# Reading an antibody interface through mutations: a translation elongation factor-like protein

The target was a translation elongation factor-like protein, possibly a single domain of it: MAPDQPIGKITHFYSHLGVGIIALTTSLKVGDSIHVKGHTTDFTQEVKSLQLNHQDVNAGKKGDEIGVKLDQKVRHGDTVSLVTA

The starting binder was an antibody Fv, made of heavy-chain and light-chain variable domains: VH: EVQLVQSGAEVKKPGSSVKVSCKASGYTFSKFDYSWVRQAPGQGLEWMGVIRLIFDTINYAQKFQGRVTITADESTSTAYMELSSLRSEDTAVYYCARASPRDDTTLDYWGQGTLVTVSS VL: NFMLTQPHSVSESPGKTVTISCTRSSGNIRNQFVQWYQQRPGSAPTTVIYEDFFRPSGVPDRFSGSIDSSSNSASLTISGLKTEDEADYYCQSTDDSGIYFVFGGGTKLTVL

Here is the predicted structure of the unmutated complex.
């Protein structure tokens, strides 16, 4: 079991879209599995879509504020990590 | 400093319309959502609708669908709410409120309120 | 299509602790954020709790929020009550879509 690799934190959640904004500290791509964890947040999901500047993209990189469709609500400051099988 | 300044109090007759303005300052107006919330005398807060400027969408509470129109003018940094076919029960203070930069369900700044009185 | 129900009024003495409840009539309280607003007479509401339990800058740590899934409710707790806390308090959440806002009926807090 490999430790989760931190990839960023949640900076905003758009409840009406189910979209969270991640301030990335490393790369993220469609098809990756992520673990979102915070005070009462704890879930894993596949990244099925990413948006940068309201445009669909296949990947984000360090320094991007990337939008991701999330299965559950998330809170500002929740930690996002890459799940390595 | 973030401010939302609303237009002045109005007295209206039943059947007429009112249009309340909400001028934003101290931040980039077009980056936020703006809700309208009213409060009848001695009563609680009632949400009327929202304009979401980043996503260019508008949603109205079912109770007001067909009577309320929410708009915005980015050149003047001003949101508007128009309520038509006014009735005496529409007498209330009308607030505009901005969504938080952290999430779209928190209203973090509110205008001072606009009293609209509907009387015959 | 749901309601947030609050007690009409609560009262408590300075220095004591009060809890104001907010019960969701349908759907799960945990699925959407709960905010709490304070409204002093003649003033617009201000946020005291957002995202269930976070405080905006400037709100004292004696204000706290919590969620109780078993009763389908949220609570605002104010410890060390001060006379300045006398106000109306509203909870607020959204429907399951996250689009439509709903306010609770409001609670008048009296500090005796």
């Amino acid at each position: 079991m490999a430790p989760d690799q931190p990839i960023g934190k949640i900076t905003h959640f758009y409840s009406h879209l189910g979209v969270g904004i991640i301030a990335l500290t490393t790369s993220l791509k469609v098809g990756d599995s992520i673990h979102v964890k915070g005070h009462t947040t704890d879930f894993t999901q596949e990244v099925k879509s990413l948006q940068l500047n309201h445009q669909d993209v296949n990947a984000g990189k360090k320094g991007d504020e990337i939008g991701v469709k999330l299965d559950q609500k998330v809170r500002h400051g929740d930690t996002v990590s890459l799940v390595t099988a | 400093e973030v401010q939302l300044v609303q237009s002045g109090a109005e007295v209206k007759k039943p059947g007429s319309s009112v249009k309340v303005s909400c001028k934003a300052s101290g931040y980039t107006f077009s980056k936020f959502d703006y809700s309208w919330v009213r409060q009848a005398p001695g009563q609680g807060l009632e949400w009327m609708g929202v304009i979401r400027l980043i996503f260019d969408t508008i949603n109205y509470a079912q109770k007001f669908q067909g009577r309320v129109t929410i708009t915005a003018d980015e050149s003047t940094s001003t949101a508007y709410m128009e309520l038509s076919s006014l009735r005496s029960e529409d007498t209330a203070v009308y607030y505009c409120a901005r969504a938080s930069p952290r999430d779209d369900t928190t209203l973090d700044y509110w205008g001072q309120g606009t009293l609209v009185t509907v009387s015959s | 299509n749901f309601m947030l129900t609050q007690p009409h009024s609560v009262s408590e003495s300075p220095g004591k602790t009060v809890t104001i409840s907010c019960t969701r009539s349908s759907g799960n309280i945990r699925n959407q954020f709960v905010q709490w607003y304070q409204q002093r007479p003649g003033s617009a509401p201000t946020t005291v709790i957002y995202e269930d339990f976070f405080r905006p800058s400037g709100v004292p740590d004696r204000f706290s929020g919590s969620i109780d899934s078993s009763s389908n409710s949220a609570s605002l707790t104010i410890s060390g009550l001060k006379t300045e806390d006398e106000a109306d308090y509203y909870c607020q959440s959204t429907d399951d879509s996250g689009i439509y806002f709903v306010f609770g009926g409001g609670t008048k807090l009296t500090v005796l």

Residues are numbered sequentially along each chain, rather than by an antibody numbering scheme. All structures and effects on binding were computed with a model, and none was measured.

The site had two main parts. One was a target strand and the loop after it, from His12 to Leu17. Heavy-chain CDR-H3 hydrogen-bonded along this stretch, while CDR-H2 and light-chain CDR-L3 met it around target His16. The other was a basic patch formed by target Lys73 and Arg75, with His39, Thr40 and His76 nearby, which faced light-chain CDR-L1 and CDR-L2.

Each step made one mutation in the baseline, meaning the best design up to that point, and was compared with it.

## Step 1: Light-chain p.Phe33Met

The light-chain mutation p.Phe33Met, in CDR-L1, was computed to be favorable and entered the baseline. Like phenylalanine, methionine lay against target Lys73 and Arg75. Elsewhere, light-chain Glu51 gained contact with target His76, and heavy-chain Phe55 lost contact with target His54. A flexible side chain may have fitted beside the long basic residues more easily than a rigid ring.

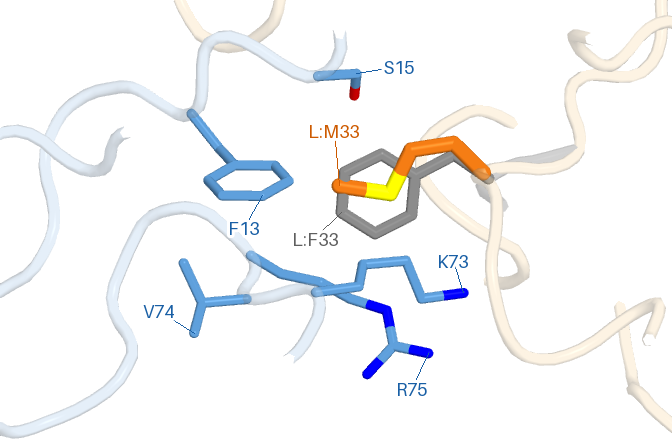
Light-chain p.Phe33Met, with the old side chain in gray, the new one in orange, and target Phe13, Ser15, Lys73, Val74 and Arg75 in blue. The close-ups each come from a single predicted structure, whose polar contacts are dashed; the text follows the consensus of the predictions, so the two can differ.

## Step 2: Light-chain p.Arg30Lys

With light-chain p.Arg30Lys, the design scored above the baseline, and the mutation was carried forward. This CDR-L1 position hydrogen-bonded to target Lys73 through its backbone both before and after, and it kept its positive charge. The difference appeared nearby, where light-chain Met33 now reached target Phe13. The benefit may therefore have been indirect, through a small adjustment of the loop.

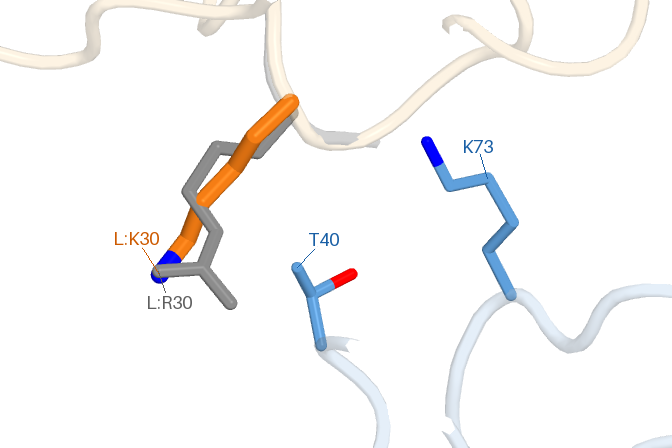
Light-chain p.Arg30Lys beside target Thr40 and Lys73.

## Step 3: Light-chain p.Met33Phe

Restoring the ring with light-chain p.Met33Phe was computed to be strongly unfavorable, so methionine stayed. Phenylalanine still met target Lys73 and Arg75 but missed Phe13. Light-chain Glu51 also lost a hydrogen bond to the backbone of target His76, although light-chain Phe53 picked up contact with target Thr40. The ring apparently could not reproduce the fit of methionine.

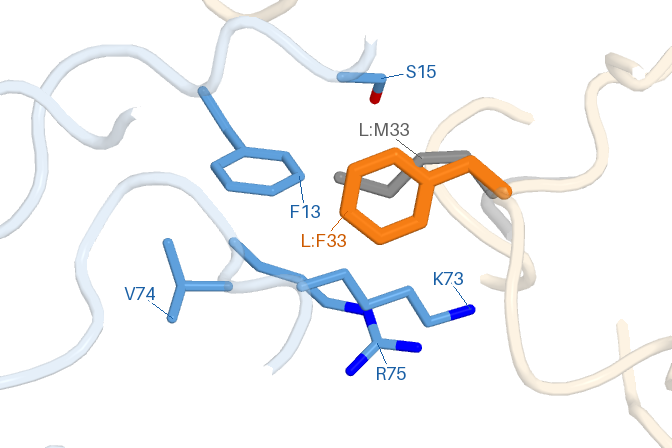
Light-chain p.Met33Phe among target residues including Phe13, Lys73 and Arg75.

## Step 4: Heavy-chain p.Pro101Glu

The variant carrying heavy-chain p.Pro101Glu, in CDR-H3, was expected to be a stronger binder and became the baseline. Its backbone hydrogen bond to target His12 persisted and nothing new formed, so the contacts did not explain the gain. Removing proline may have relaxed the loop, or a negative charge may have suited a site rich in histidines and basic residues.

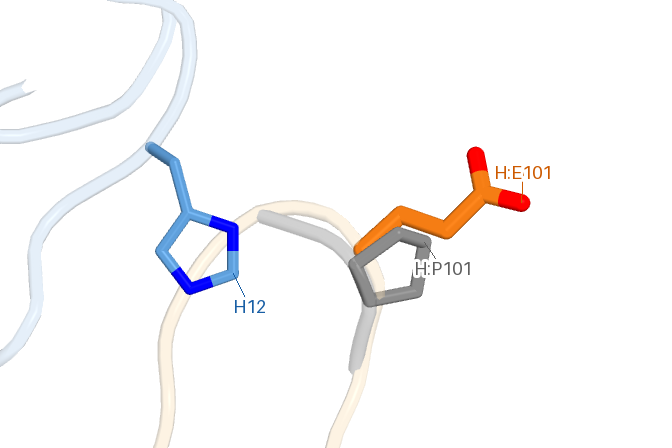
Heavy-chain p.Pro101Glu next to target His12.

## Step 5: Light-chain p.Met33Phe

Light-chain p.Met33Phe, now in the presence of heavy-chain Glu101, scored below the baseline and was dropped. Again the ring kept target Lys73 and Arg75 but lost Phe13, and this time light-chain Phe53 lost contact with target His39. The penalty was smaller than in step 3, but the shared loss suggested that reaching target Phe13 was part of methionine's advantage.

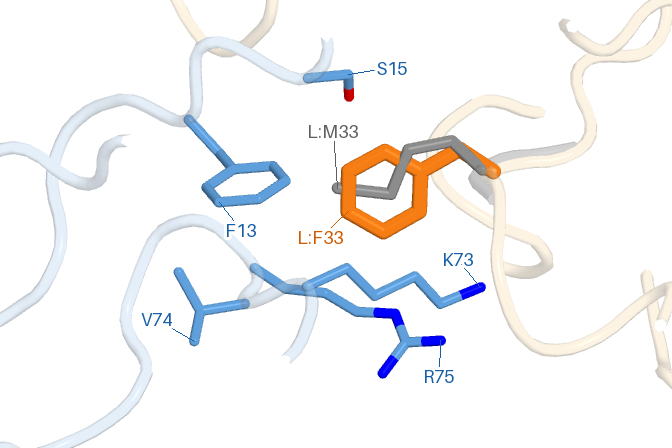
Light-chain p.Met33Phe with target Phe13, Ser15 and Lys73 to Arg75.

## Step 6: Light-chain p.Phe54Leu

In CDR-L2, light-chain p.Phe54Leu scored far below the baseline and was not kept. Phenylalanine had rested against target Arg75, whereas leucine found no lasting contact. Light-chain Met33 also came away from target Phe13 and Arg75. An aromatic face can interact favorably with arginine's flat, charged end, which may be why a merely hydrophobic replacement fell short.

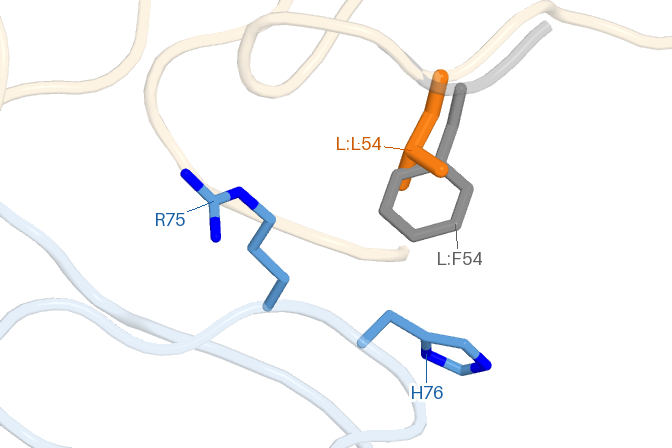
Light-chain p.Phe54Leu near target Arg75 and His76.

## Step 7: Light-chain p.Gly98Tyr

A much weaker binder was expected from light-chain p.Gly98Tyr, in CDR-L3, and the baseline stood. Glycine had only grazed target Ser15 and His16. Tyrosine pressed against both, and heavy-chain Ile54 gained contact with target His54. However, light-chain Ile99 lost target His16, and light-chain Met33 lost target Phe13. The added bulk seemed to make its contacts at the expense of existing ones.

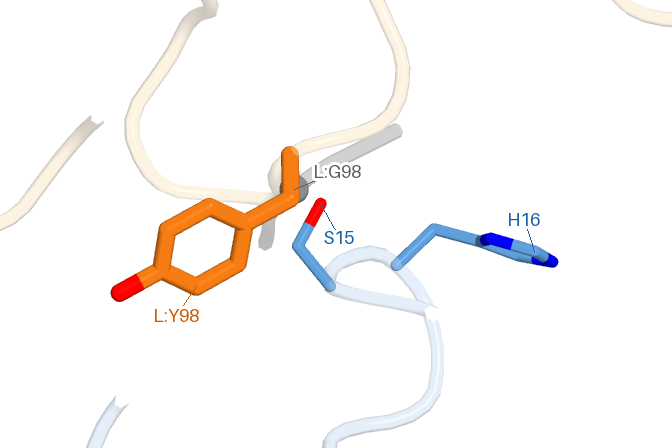
Light-chain p.Gly98Tyr facing target Ser15 and His16.

## Step 8: Heavy-chain p.Asp104Gln

Heavy-chain p.Asp104Gln, in CDR-H3, was computed to be highly unfavorable and was discarded. Aspartate had paired its backbone with that of target Phe13, nestled against Tyr14 and Ser15, and hydrogen-bonded to both the backbone and side chains of Ser15 and His16. With glutamine, the model gave no reliable binding arrangement, so new contacts could not be read. A longer, neutral side chain plausibly disrupted this compact network.

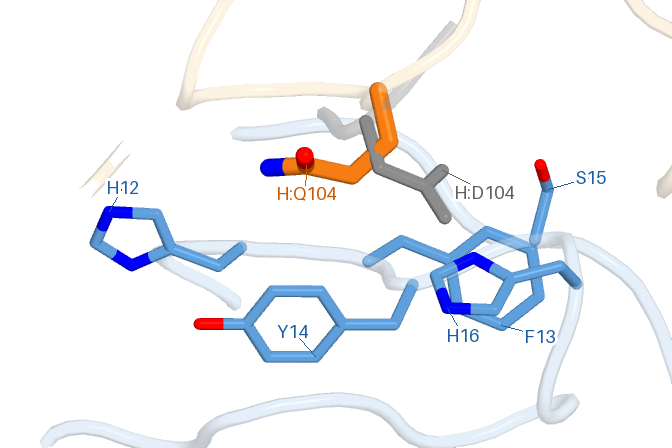
Heavy-chain p.Asp104Gln along target His12 to His16.

## Step 9: Heavy-chain p.Ile54Leu

Heavy-chain p.Ile54Leu scored about level with the baseline, which therefore kept isoleucine. The original CDR-H2 residue only brushed target Tyr14 and His54, while leucine settled against target His54. That closer contact brought no clear benefit, suggesting a peripheral position that tolerated either isomer.

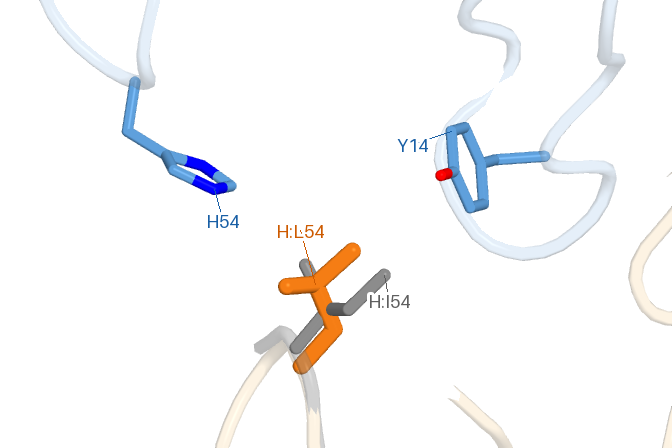
Heavy-chain p.Ile54Leu beside target Tyr14 and His54.

## Step 10: Light-chain p.Gly98Gln

The design with light-chain p.Gly98Gln scored far below the baseline and was set aside. Glutamine made firmer contact with target Ser15 than glycine had, but light-chain Ile99 again lost target His16, and light-chain Met33 lost target Phe13. Since tyrosine had caused the same losses, the loop probably depended on glycine's small size or backbone freedom.

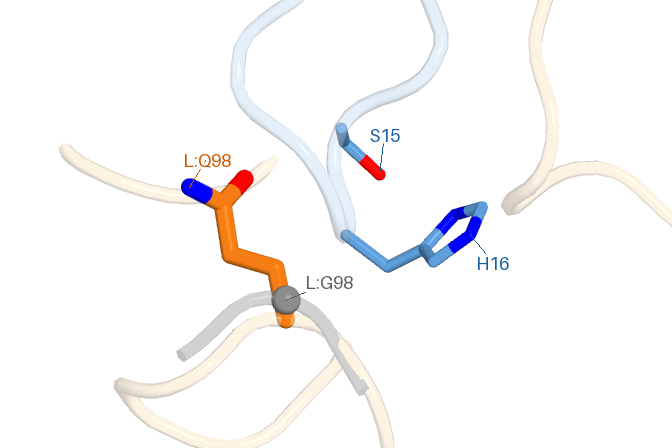
Light-chain p.Gly98Gln with target Ser15 and His16.

## Step 11: Heavy-chain p.Asp104Asn

Heavy-chain p.Asp104Asn was expected to give a weaker binder, so aspartate remained. Asparagine preserved the backbone pairing with target Phe13, the contact with Tyr14, and hydrogen bonds to the Ser15 backbone and His16 side chain. It lost the packing and side-chain bond with target Ser15, along with the bond to the His16 backbone. Light-chain Met33 also lost target Lys73.

Matching aspartate's size probably explained why asparagine cost less than glutamine. Even so, an amide removes the charge and turns an accepting oxygen into a donor group, so shape alone appeared insufficient.

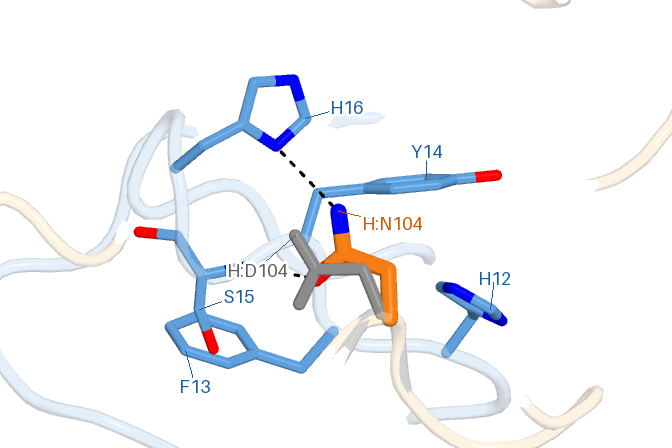
Heavy-chain p.Asp104Asn with target His12, Phe13, Tyr14, Ser15 and His16.

## Step 12: Light-chain p.Asp52Gly

The CDR-L2 mutation light-chain p.Asp52Gly was computed to be very unfavorable and was rejected. Aspartate had formed salt bridges with target Lys73 and Arg75, while glycine made no stable contact. The losses spread through the light chain: Met33 left target Phe13, Glu51 lost its bond to the target His76 backbone, and Phe53 left target His39. The carboxylate likely both complemented the basic patch and held its neighbors in place.

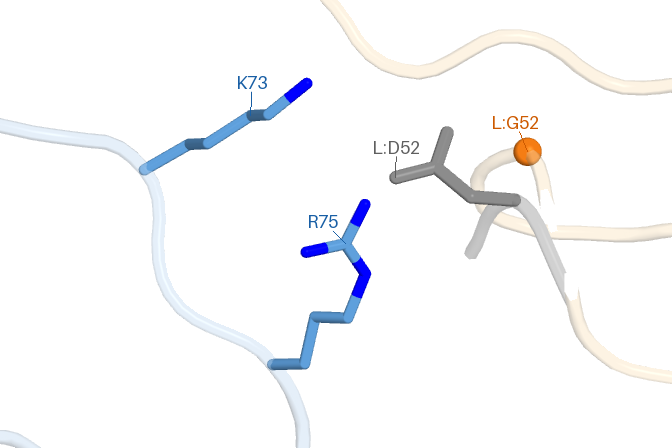
Light-chain p.Asp52Gly opposite target Lys73 and Arg75.

## Step 13: Light-chain p.Asn31Tyr

Light-chain p.Asn31Tyr, in CDR-L1, scored below the baseline and was not adopted. Both residues made only glancing contact with target Lys73, leaving the decline unexplained by the contacts.

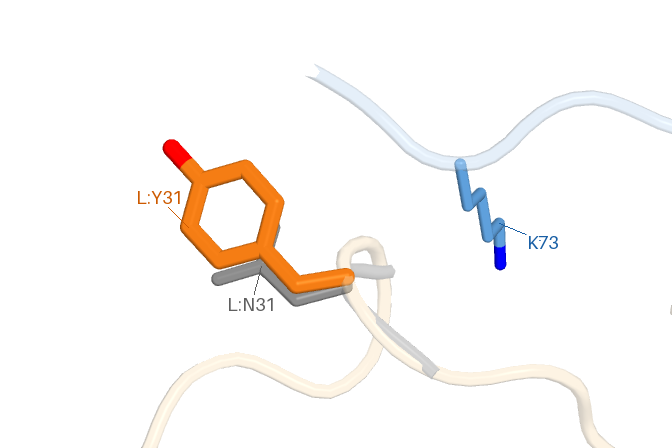
Light-chain p.Asn31Tyr near target Lys73.

## Step 14: Heavy-chain p.Asp104Met

With heavy-chain p.Asp104Met, the antibody was expected to be a far weaker binder, and the baseline was unchanged. As with glutamine, no dependable bound structure emerged. Methionine cannot reproduce aspartate's hydrogen bonding to target Ser15 and His16. Together, the replacements at this position suggested that both short length and a carboxylate mattered.

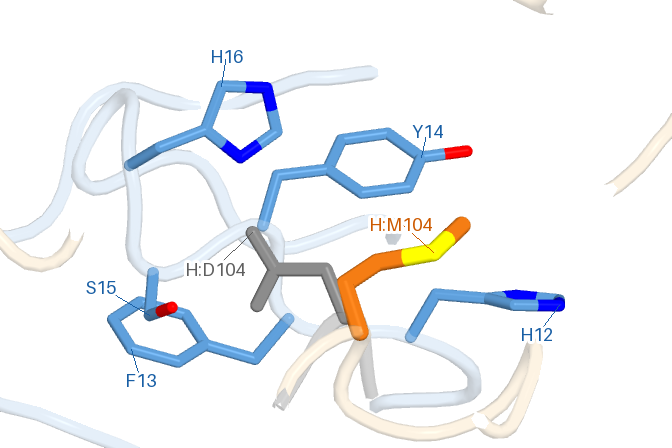
Heavy-chain p.Asp104Met alongside target His12 to His16.

## Step 15: Heavy-chain p.Phe55Val

Heavy-chain p.Phe55Val scored far below the baseline, so phenylalanine was retained. The CDR-H2 ring had spanned target Tyr14, His16 and Leu17, whereas valine only skimmed His16 and Leu17. The short, branched side chain presumably lacked the reach to cover this aromatic and hydrophobic surface.

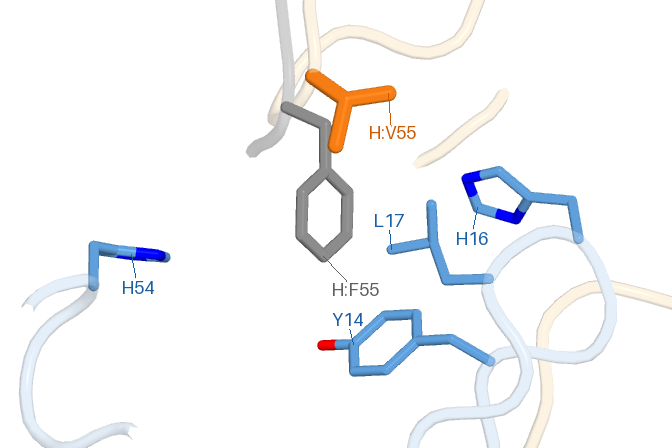
Heavy-chain p.Phe55Val with target Tyr14, His16, Leu17 and His54.

## Step 16: Heavy-chain p.Arg52Asn

Also in CDR-H2, heavy-chain p.Arg52Asn was computed to be strongly unfavorable and was left out. Arginine had both hydrogen-bonded to target His16 and lain against it, but asparagine scarcely reached it. Heavy-chain Phe55 lost target His16 too, although heavy-chain Ile54 gained target Tyr14. Polarity without arginine's length and charge appeared inadequate.

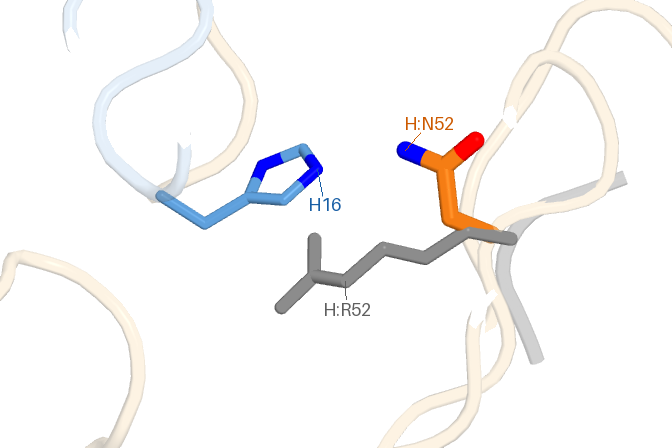
Heavy-chain p.Arg52Asn next to target His16.

## Step 17: Heavy-chain p.Arg52Pro

Heavy-chain p.Arg52Pro was expected to yield a much weaker binder, and arginine stayed. Proline had no persistent contact with the target, and heavy-chain Phe55 again lost target His16. Heavy-chain Asp56 now touched and hydrogen-bonded to that histidine, apparently without compensating. Both substitutions suggested that arginine helped hold target His16 against the neighboring ring.

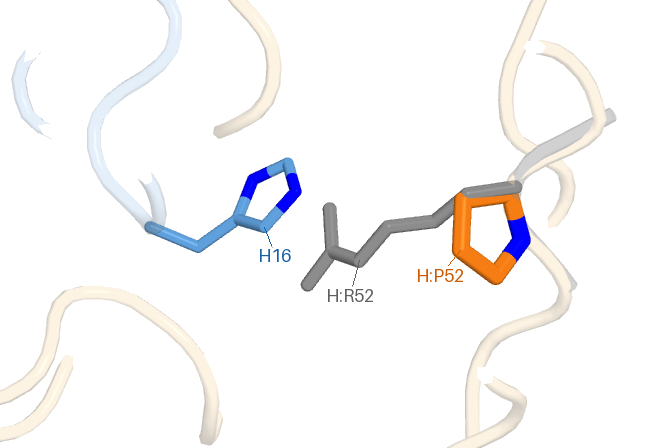
Heavy-chain p.Arg52Pro with target His16.

## The resulting design

The best design combined light-chain p.Phe33Met and p.Arg30Lys with heavy-chain p.Pro101Glu. It scored far above the starting antibody, and its interface was predicted with moderate confidence.

Its sequence was: VH: EVQLVQSGAEVKKPGSSVKVSCKASGYTFSKFDYSWVRQAPGQGLEWMGVIRLIFDTINYAQKFQGRVTITADESTSTAYMELSSLRSEDTAVYYCARASERDDTTLDYWGQGTLVTVSS VL: NFMLTQPHSVSESPGKTVTISCTRSSGNIKNQMVQWYQQRPGSAPTTVIYEDFFRPSGVPDRFSGSIDSSSNSASLTISGLKTEDEADYYCQSTDDSGIYFVFGGGTKLTVL

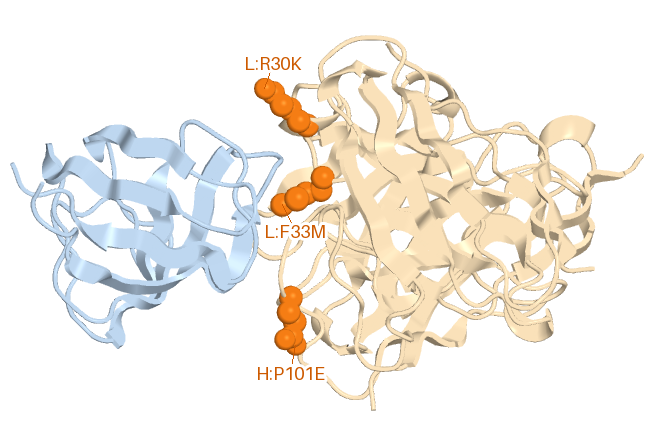
The whole final complex, with the target in pale blue, the binder in pale orange, and side chains that differ from the start as orange spheres.

## What the predictions favored against this target

Along target His12 to Leu17, the predictions favored a short, acidic hydrogen-bond acceptor at heavy-chain Asp104, a long donor at heavy-chain Arg52, and a broad aromatic ring at heavy-chain Phe55. Glutamate was preferred to proline at heavy-chain position 101, although its contact ran through the backbone.

At target Lys73 and Arg75, they favored a negative charge at light-chain Asp52, an aromatic face at light-chain Phe54, and a flexible light-chain Met33 that could also reach target Phe13. Lysine was preferred to arginine at light-chain position 30, perhaps for indirect reasons.

The predictions argued against shortening the side chains that held target His16, replacing either key aspartate, or exchanging heavy-chain Phe55 or light-chain Phe54 for smaller aliphatic residues. They also disfavored tyrosine at light-chain position 31, phenylalanine at light-chain position 33, and bulk at light-chain Gly98, where new contacts came with the loss of established ones.